# Substitutions in an antibody Fv directed at a Clostridium immunoglobulin-like domain-containing protein

Target, an immunoglobulin-like domain-containing protein from Clostridium (possibly a single domain of it): MSNVPEKEAPVISGVKDVNLNINDKFNPLDGVSASDKTDGDLTSKIKVTGTVDTSKAGTYKLTYEVSNSKGVKTTKTCTVTVGTPAQNDTYDPSKVYNGGDKVVYNGKQYLCKWWVQGQAPGTTDAWQAL

Starting Fv, with heavy (H:) and light (L:) chains each numbered sequentially: VH: DVQLQESGPSLVKPSQTLSLTCSVTGDSVSSGIWSWIRKFPGNRLEYMGFVDEGGIAHYNPSLKSRISITRDTSKNQYYLDLNSVTTEDTATYYCANYYLDYWGQGTLVTVSA VL: DIVLTQSPATLSVTPGNSVSLSCRASQSLLSVLHWYQQKSHESPRLLIKYASTLVSGIPSRFSGSGSGTDFTLSINSVETEDFGMYFCQQGLKFPLTFGGGTKLEIK

Co-folded model of the target and the binder:
């Protein structure tokens, strides 16, 4: 039978994966808070590691960390995707695309304006650059 | 100027395969998308499917297990095969280009015992 | 599949009068709606593309309007050669679909 006392950890809320377009403004602390049963609000104590370059398409990792006064640490991670692919949104020349579909092609996002097959973004009026 | 013309039998028995040819002039079957459409008695139109520039076919899901669209680039033709036909497949069959601005004249196929 | 509902099913008109034909979509097409005419024993003929763009060679008495789910084909001063079937067709989403048609006939 274990009698080891359990230290309560702070809770970080609002950490989630984010999808951004190229050159979107991004603040990693927007919508993120921390609280602790003993210390109360720890939001101002959150440390974020990692950087997001919104001018370059890619996947970036952010790590959020906060410690309470008892030395207990909570860590959360998220992924920030710049050049935001929707599910299955890298252009695939074998697919039929419909109006409203979005793809990434050569680092840029495109909106499909009407049904199309086999004509790549940038080569036909069926695709609108975003 | 693009021209399309359907050819094939006008009468097919139930359970057989309906097979049609579209002959294309003024454009290459290897360039772009080429479609099959049918018009039932009572004026209902159905888009059946197409063959793409790479020769891969895409079908209306309502016909998926029964339809095949193929092409022969050396003859500048593409083809429709519709398996296991019933009297409900009686229709006028059209071939058409991607934009549906060029249509063949249509061929009536009657499915009857 | 996107359902297109055309109304009326039949439209009787005296030549010289103007008419409007309706096409309603089960979901937004934006403006990706096309209009066809089909006369007896002929193939469909494209009249209007993208809701409102008149196809080259089509008489200017034909016009199209609408967006989203509600589209109209208008014929100003119907001529005798205009009698026949009219179909709308959506090009937004595969598989392409057609309306049930409106028959334009002499009154």
């Amino acid at each position: 039978m274990s009698n080891v006392p359990e230290k309560e950890a702070p809770v970080i809320s609002g950490v989630k994966d984010v999808n951004l377009n190229i050159n979107d403004k991004f603040n990693p602390l927007d919508g993120v808070s921390a609280s602790d049963k003993t210390d109360g609000d720890l939001t101002s104590k959150i440390k974020v590691t990692g950087t997001v370059d919104t001018s370059k398409a890619g996947t970036y990792k952010l790590t959020y960390e906060v410690s309470n006064s008892k030395g207990v640490k909570t860590t959360k991670t998220c992924t920030v995707t710049v050049g935001t692919p929707a599910q299955n949104d890298t252009y695939d020349p074998s697919k039929v695309y419909n109006g409203g579909d979005k793809v990434v092609y050569n680092g840029k996002q495109y909106l499909c304006k009407w049904w199309v097959q086999g004509q790549a973004p940038g080569t036909t009026d069926a695709w609108q650059a975003l | 100027d693009v021209q399309l013309q359907e050819s094939g039998p006008s009468l097919v028995k139930p359970s057989q395969t309906l097979s049609l040819t579209c002959s294309v002039t003024g454009d290459s079957v290897s360039s772009g998308i080429w479609s099959w459409i049918r018009k039932f008695p009572g004026n209902r139109l159905e888009y059946m499917g197409f063959v793409d520039e790479g020769g891969i076919a895409h079908y209306n899901p309502s016909l998926k297990s029964r339809i095949s669209i193929t092409r022969d680039t050396s003859k500048n033709q593409y083809y429709l095969d519709l398996n296991s036909v019933t009297t409900e497949d009686t229709a006028t069959y059209y071939c058409a280009n991607y934009y549906l601005d060029y249509w063949g004249q249509g061929t009536l196929v009657t499915v009857s015992a | 599949d996107i359902v297109l509902t055309q109304s009326p099913a039949t439209l009787s008109v005296t030549p010289g009068n103007s008419v409007s034909l309706s096409c309603r979509a089960s979901q937004s097409l934006l403006s990706v709606l096309h209009w066809y005419q089909q006369k007896s024993h002929e193939s469909p003929r494209l009249l209007i593309k993208y809701a409102s763009t008149l196809v080259s060679g089509i008489p200017s008495r034909f016009s199209g309007s609408g967006s989203g789910t509600d589209f109209t084909l208008s014929i100003n001063s119907v001529e005798t050669e205009d009698f026949g079937m009219y179909f709308c067709q959506q090009g937004l989403k595969f598989p392409l679909t057609f309306g049930g048609g409106t028959k334009l006939e002499i009154k």

All structures and binding effects described here were computed, and none was measured experimentally.

## H:Asp52 to Tyr and L:Phe94 to Trp

This mutant ranked worse than the starting design, which remained the current lead. H:Asp52 in CDR-H2 had hydrogen-bonded to Gln117 (unprefixed residues belong to the target). L:Phe94 in CDR-L3 had rested against Val96 and Trp115, its backbone hydrogen-bonding to Asn98. The mutant could not be placed reliably, so crowding by the larger rings was only one possible explanation.

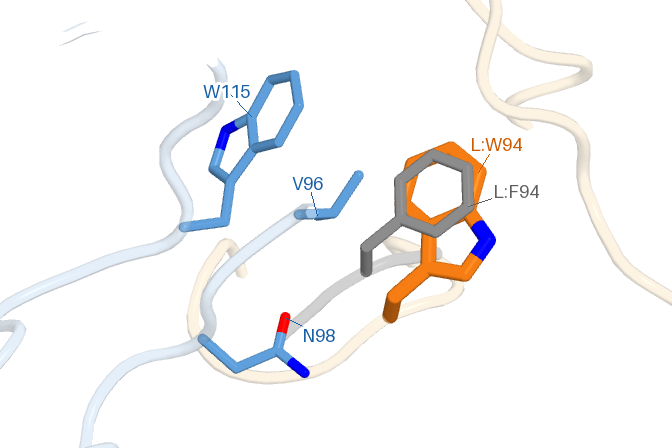
L:Phe94 to Trp overlaid on the earlier pose near Val96, Asn98 and Trp115, with the old side chain gray, the new one orange and the target blue. The close-ups each come from a single predicted structure, whose polar contacts are dashed; the text counts only contacts that most of the models share.

## H:Val29 to Ile, H:Asp52 to Asn and L:Leu92 to Tyr

These substitutions were predicted to boost binding greatly, and the mutant became the current lead. Position H:29 made no stable target contact with either side chain. H:Asn52 kept the hydrogen bond to Gln117 while shedding a negative charge. L:Tyr92, like the leucine, lay against Gly99 and formed main-chain hydrogen bonds with Gly99 and Trp115. A flat ring might suit an exposed glycine, but such similar contacts did not account for the gain.

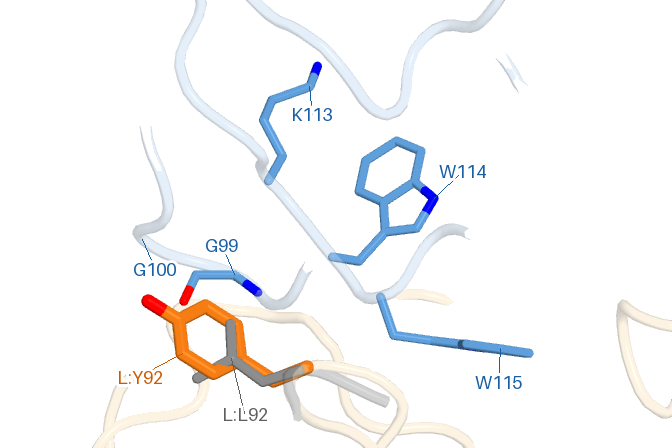
L:Leu92 to Tyr beside target Gly99, Lys113, Trp114 and Trp115.

## H:Asn52 to Ser, L:Gly91 to Lys and L:Phe94 to Asp

The mutant scored far below the current lead and had no dependable pose. Serine may have been too short to reach Gln117 as H:Asn52 had. The other substitutions introduced charges beside Trp115, at L:91, whose backbone had bonded to it, and at L:94, whose ring had covered it and Val96. Burying either charge would probably be costly.

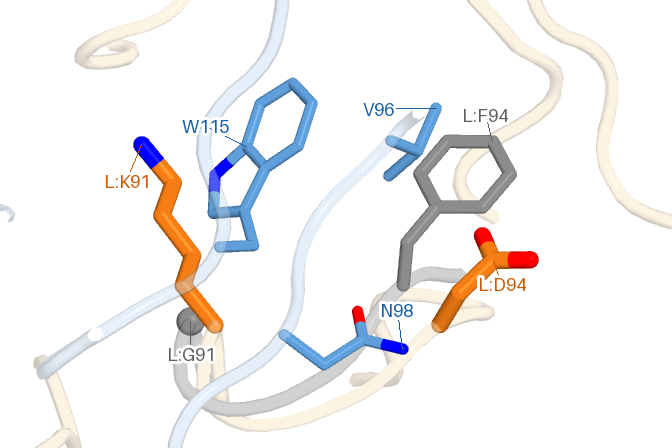
L:Phe94 to Asp and L:Gly91 to Lys overlaid on the earlier pose near Val96, Asn98 and Trp115.

## H:Ile33 to Gln and L:Phe94 to Val

A large loss of binding was predicted for this pair, and its position on the target was uncertain. H:Ile33 in CDR-H1 had touched Trp115 and Gln117, while L:Phe94 had also met Trp115. Making one polar and the other smaller plausibly thinned the nonpolar cover around this tryptophan.

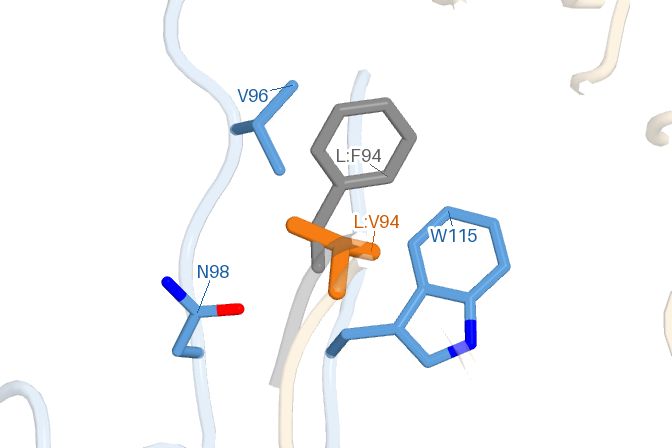
L:Phe94 to Val beside target Val96, Asn98 and Trp115.

## H:Phe50 to Leu and L:Tyr92 to Gly

This combination ranked far worse and yielded no trustworthy complex. H:Phe50 had spanned Val96, Trp115 and Gln117, an area leucine might cover less fully. Glycine at L:92 removed the side chain next to Gly99 and may have loosened a stretch of backbone that supplied two hydrogen bonds.

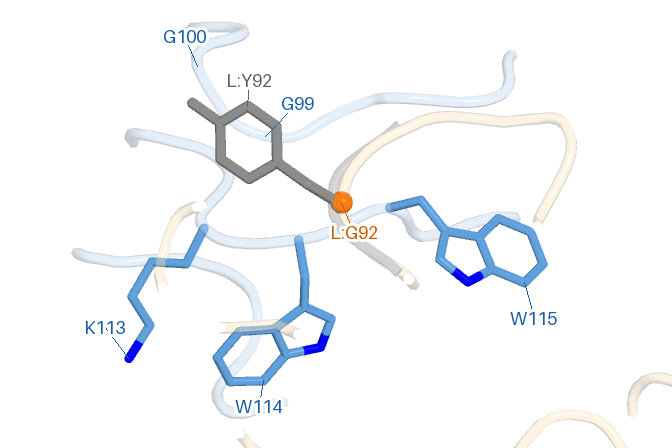
L:Tyr92 to Gly beside target Gly99, Lys113, Trp114 and Trp115.

## H:Ile33 to Ser and L:Phe94 to Trp

Binding was predicted to diminish sharply. L:Trp94 reproduced the phenylalanine's contacts, but H:Ser33 no longer engaged Trp115 or Gln117. In CDR-H3, H:Tyr98 switched its hydrogen bond from the backbone of Trp115 to that of Gln117, and H:Tyr99 gained one to Gln119. H:Phe50 lost Val96. Poorer packing at H:33 may have contributed, although the substitution was not tested alone.

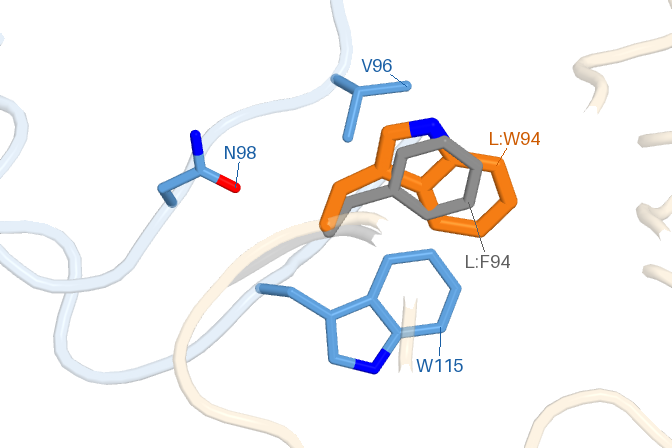
L:Phe94 to Trp beside target Val96, Asn98 and Trp115.

## H:His58 to Tyr, L:Gly91 to Asp and L:Phe94 to Arg

This mutant also fell far below the current lead, in which H:His58 touched Val96 and Gln117 and hydrogen-bonded to the Ser94 backbone. Tyrosine might not have preserved that geometry, and charges at L:91 and L:94 again seemed ill suited to the surroundings of Trp115. Without a reliable pose, both explanations remained tentative.

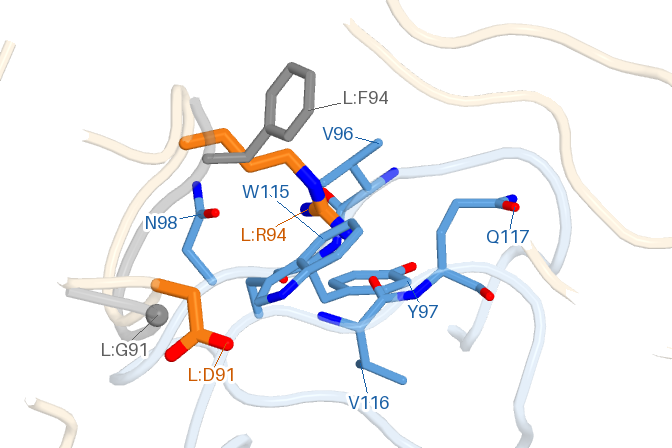
L:Phe94 to Arg and L:Gly91 to Asp overlaid on the earlier pose near Val96, Asn98, Trp115 and Gln117.

## H:Tyr98 to Asp and L:Leu96 to Gly

The pair ranked far worse, with no well-defined binding mode. Both original residues had lain against Trp115, and H:Tyr98 had also bonded to its backbone. Placing a carboxylate near the indole ring while removing a neighboring side chain altogether may have left the tryptophan poorly accommodated.

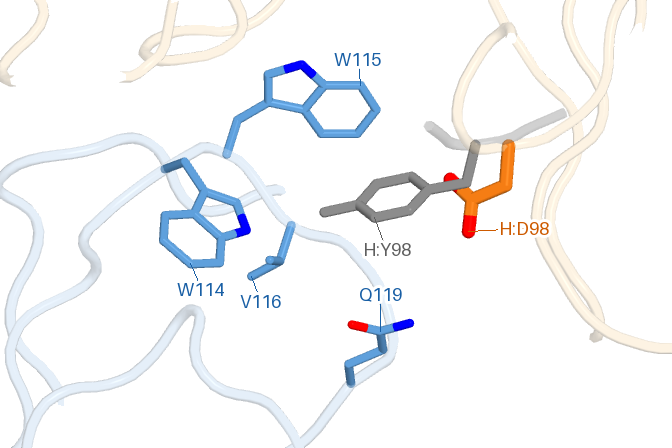
H:Tyr98 to Asp beside target Trp114, Trp115, Val116 and Gln119.

## L:Tyr50 to Arg, L:Lys93 to Gln and L:Phe94 to Tyr

The mutant ranked about level with the current lead and was not carried forward. L:Arg50 in CDR-L2 still met Trp114, as a flat guanidinium group can against an aromatic ring. L:Gln93 stayed against target Asn98, and L:Tyr94 retained the phenylalanine's contacts. These positions appeared to allow some variation, unless opposing effects had cancelled.

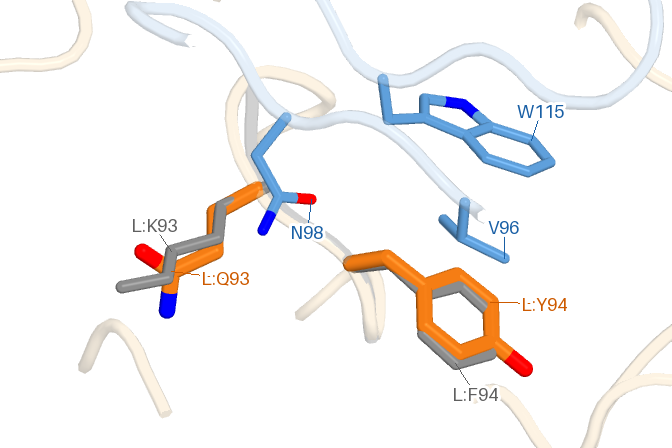
L:Phe94 to Tyr and L:Lys93 to Gln beside target Val96, Asn98 and Trp115.

## H:Tyr98 to His, L:Gly91 to Asn and L:Tyr92 to Lys

Together these were predicted to diminish binding greatly. H:His98 still touched Trp115 but lacked the tyrosine's hydrogen bond, whereas L:Asn91 added a bond to Trp115. L:Lys92 kept the main-chain bonds and the Gly99 contact, and H:Phe50 lost Val96. The contacts gave no clear cause, though a lysine near target Lys113 might have been repelled.

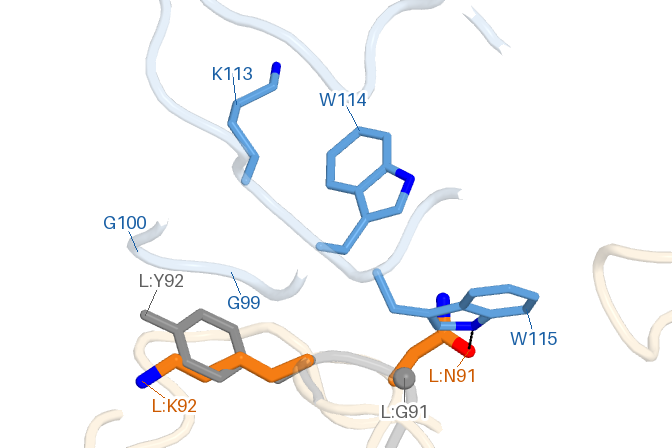
L:Tyr92 to Lys and L:Gly91 to Asn beside target Gly99, Lys113, Trp114 and Trp115.

## H:Phe50 to Gln, H:Tyr98 to Leu and L:Tyr92 to Pro

The mutant scored far below the current lead and could not be positioned with confidence. It removed three aromatic rings around Trp115 and Gly99 at once. Proline also lacks an amide hydrogen and restricts the main chain, so it may have disrupted the backbone pairing at L:92.

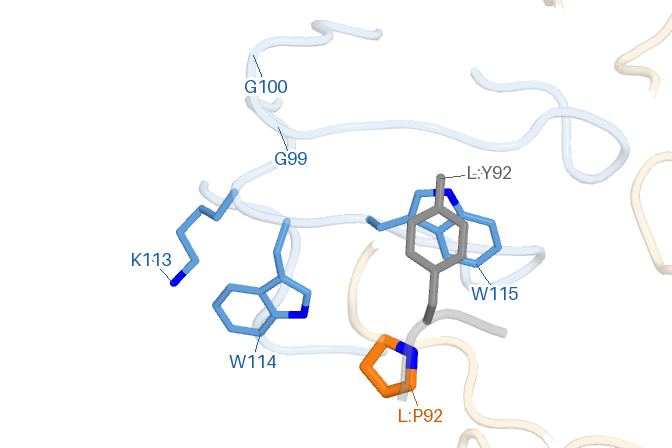
L:Tyr92 to Pro beside target Gly99, Lys113, Trp114 and Trp115.

## L:Tyr92 to Gln and L:Leu96 to Ile

This pair ranked worse despite preserving the contacts at both positions. L:Gln92 held the backbone bonds and lay against Gly99, and L:Ile96 still met Trp115. Elsewhere, L:Leu30 reached Gly99 and H:Phe50 lost Val96. The result was consistent with a preference for a ring at L:92, but did not isolate it.

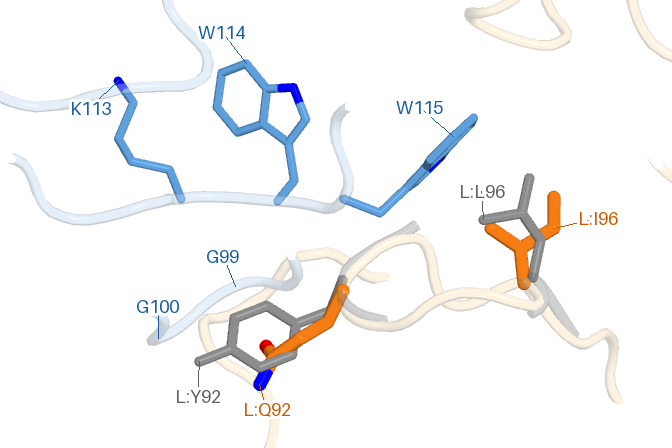
L:Tyr92 to Gln and L:Leu96 to Ile beside target Gly99, Lys113, Trp114 and Trp115.

## L:Tyr50 to Phe and L:Leu96 to Thr

These substitutions scored above the current lead, and the mutant took its place. L:Phe50 stayed against Trp114, suggesting that the tyrosine hydroxyl was dispensable. L:Thr96 only grazed Trp115, where leucine had packed against it. H:Phe50 lost Val96 here too, so that contact was evidently not essential. No new interaction explained the improvement.

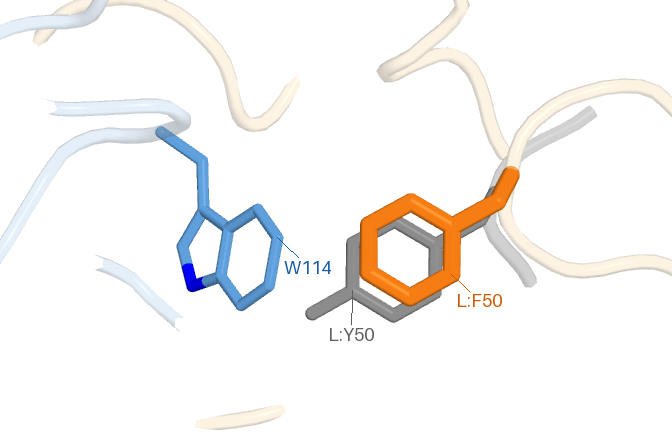
L:Tyr50 to Phe beside target Trp114.

## H:Tyr98 to Leu and H:Tyr99 to Phe

The mutant ranked far worse, although it formed several new contacts. H:Leu98 lost the tyrosine's bond to Trp115, but touched both tryptophans and bonded to Trp114 through its backbone. H:Phe99 met Trp114, Asp125 and Ala126, whereas the tyrosine had only brushed Trp114. L:Tyr92 and L:Thr96 gained hydrogen bonds to Gly99 and Trp115, respectively. H:Ile33, however, left Trp115 and Gln117 for Gln119, suggesting an unfavorable shift of the heavy chain.

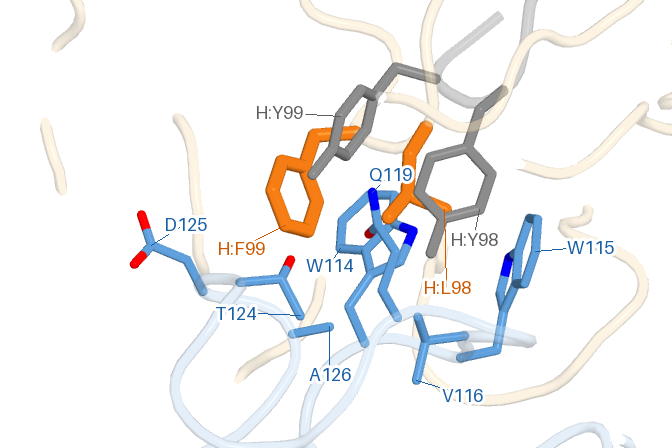
H:Tyr98 to Leu and H:Tyr99 to Phe beside target Trp114, Trp115, Asp125 and Ala126.

## H:Tyr98 to Asn and L:Gly91 to Asn

This pair was predicted to boost binding and was adopted as the current lead. H:Asn98 gave up the tyrosine's hydrogen bond and only lightly touched Trp115 and Gln119, while L:Asn91 retained the main-chain bond to Trp115. H:Ile33 lost Trp115, but H:Tyr99 now packed against and hydrogen-bonded to Trp114, and L:Thr96 bonded to Trp115. The small, neutral residue at H:98 may have let its neighbors settle more favorably. L:Asn91 had earlier appeared in a much poorer mutant, so its value could not be judged apart from its partners.

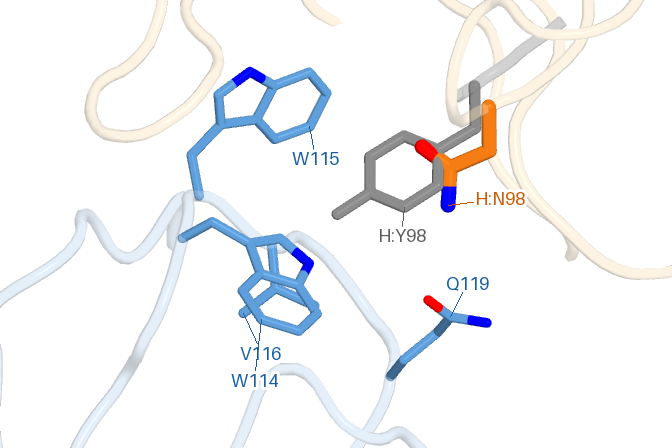
H:Tyr98 to Asn beside target Trp114, Trp115, Val116 and Gln119.

## H:Phe50 to Trp and L:Phe94 to Tyr

Enlarging these two rings gave a mutant that scored below the current lead. H:Trp50 kept Trp115 and Gln117 and reached Val96, but H:His58 lost its contact with Gln117. L:Tyr94 made the same contacts as phenylalanine and had appeared before in a neutral mutant, so crowding at H:50 seemed the likelier cause.

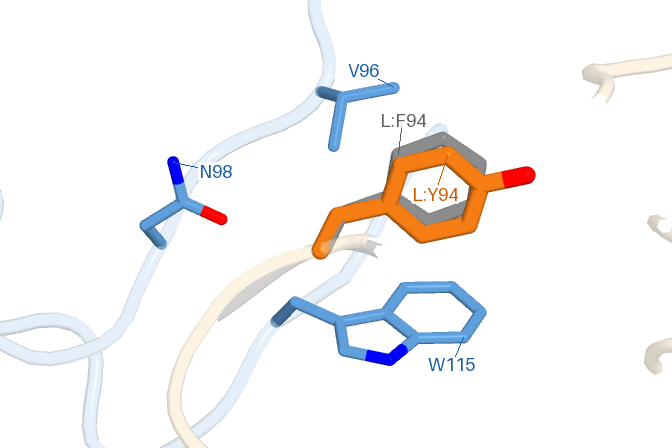
L:Phe94 to Tyr beside target Val96, Asn98 and Trp115.

## L:Asn91 to Gly and L:Tyr92 to Leu

Restoring these two starting residues was predicted to diminish binding markedly. The main-chain bonds to Gly99 and Trp115 survived, but leucine lacked the contact that L:Tyr92 had by then made with Lys113. H:Tyr99 also lost both its packing and its hydrogen bond with Trp114. One or both light-chain side chains therefore seemed to support the fit of CDR-H3.

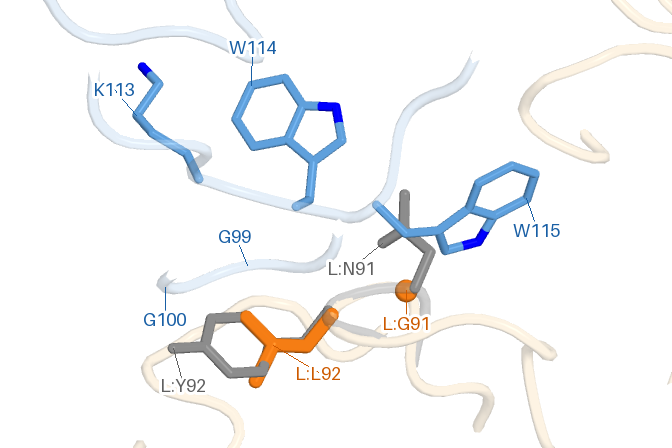
L:Tyr92 to Leu and L:Asn91 to Gly beside target Gly99, Lys113, Trp114 and Trp115.

## The final design and the preferences of the target

The best design carried H:Ile29, H:Asn52, H:Asn98, L:Phe50, L:Asn91, L:Tyr92 and L:Thr96. It ranked far better than the start, and its interface was predicted with confidence.

Final sequences: VH: DVQLQESGPSLVKPSQTLSLTCSVTGDSISSGIWSWIRKFPGNRLEYMGFVNEGGIAHYNPSLKSRISITRDTSKNQYYLDLNSVTTEDTATYYCANNYLDYWGQGTLVTVSA VL: DIVLTQSPATLSVTPGNSVSLSCRASQSLLSVLHWYQQKSHESPRLLIKFASTLVSGIPSRFSGSGSGTDFTLSINSVETEDFGMYFCQQNYKFPTTFGGGTKLEIK

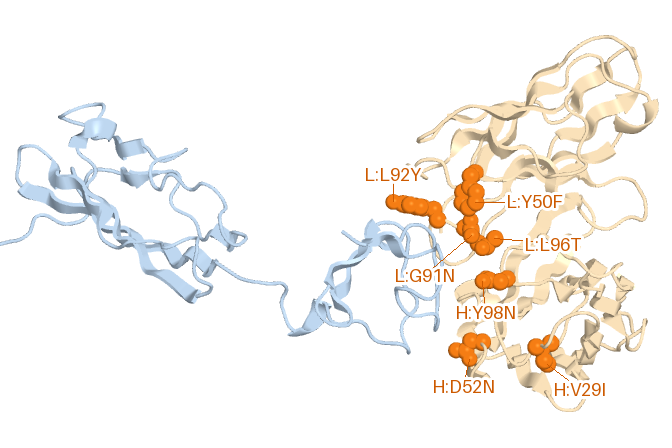
The final complex, with the target pale blue, the binder pale orange and side chains differing from the start as orange spheres.

The predictions favored a binder organized around the target loops bearing Val96 to Gly99 and Lys113 to Gln117. CDR-L3 supplied main-chain hydrogen bonds from L:91, L:92 and L:94, and did best with asparagine at L:91, tyrosine at L:92 against Gly99 and Lys113, and phenylalanine at L:94 over Val96 and Trp115. Trp115 was further held by H:Phe50 and a hydrogen bond from the small, polar L:Thr96. Trp114 was met by the rings of L:Phe50 and H:Tyr99, with a compact, neutral asparagine nearby at H:98. Gln117 was best served by an amide at H:52 and packing from H:Ile33, H:Phe50 and H:His58.

Because substitutions were always combined, individual preferences remained inferences. The predictions disfavored mutants with charges at L:91, L:94 or H:98, a residue other than tyrosine at L:92, a polar residue at H:33, or any tested replacement of H:Phe50. Additional contacts were no guarantee of a better rank, particularly when existing ones around Gln117 were displaced.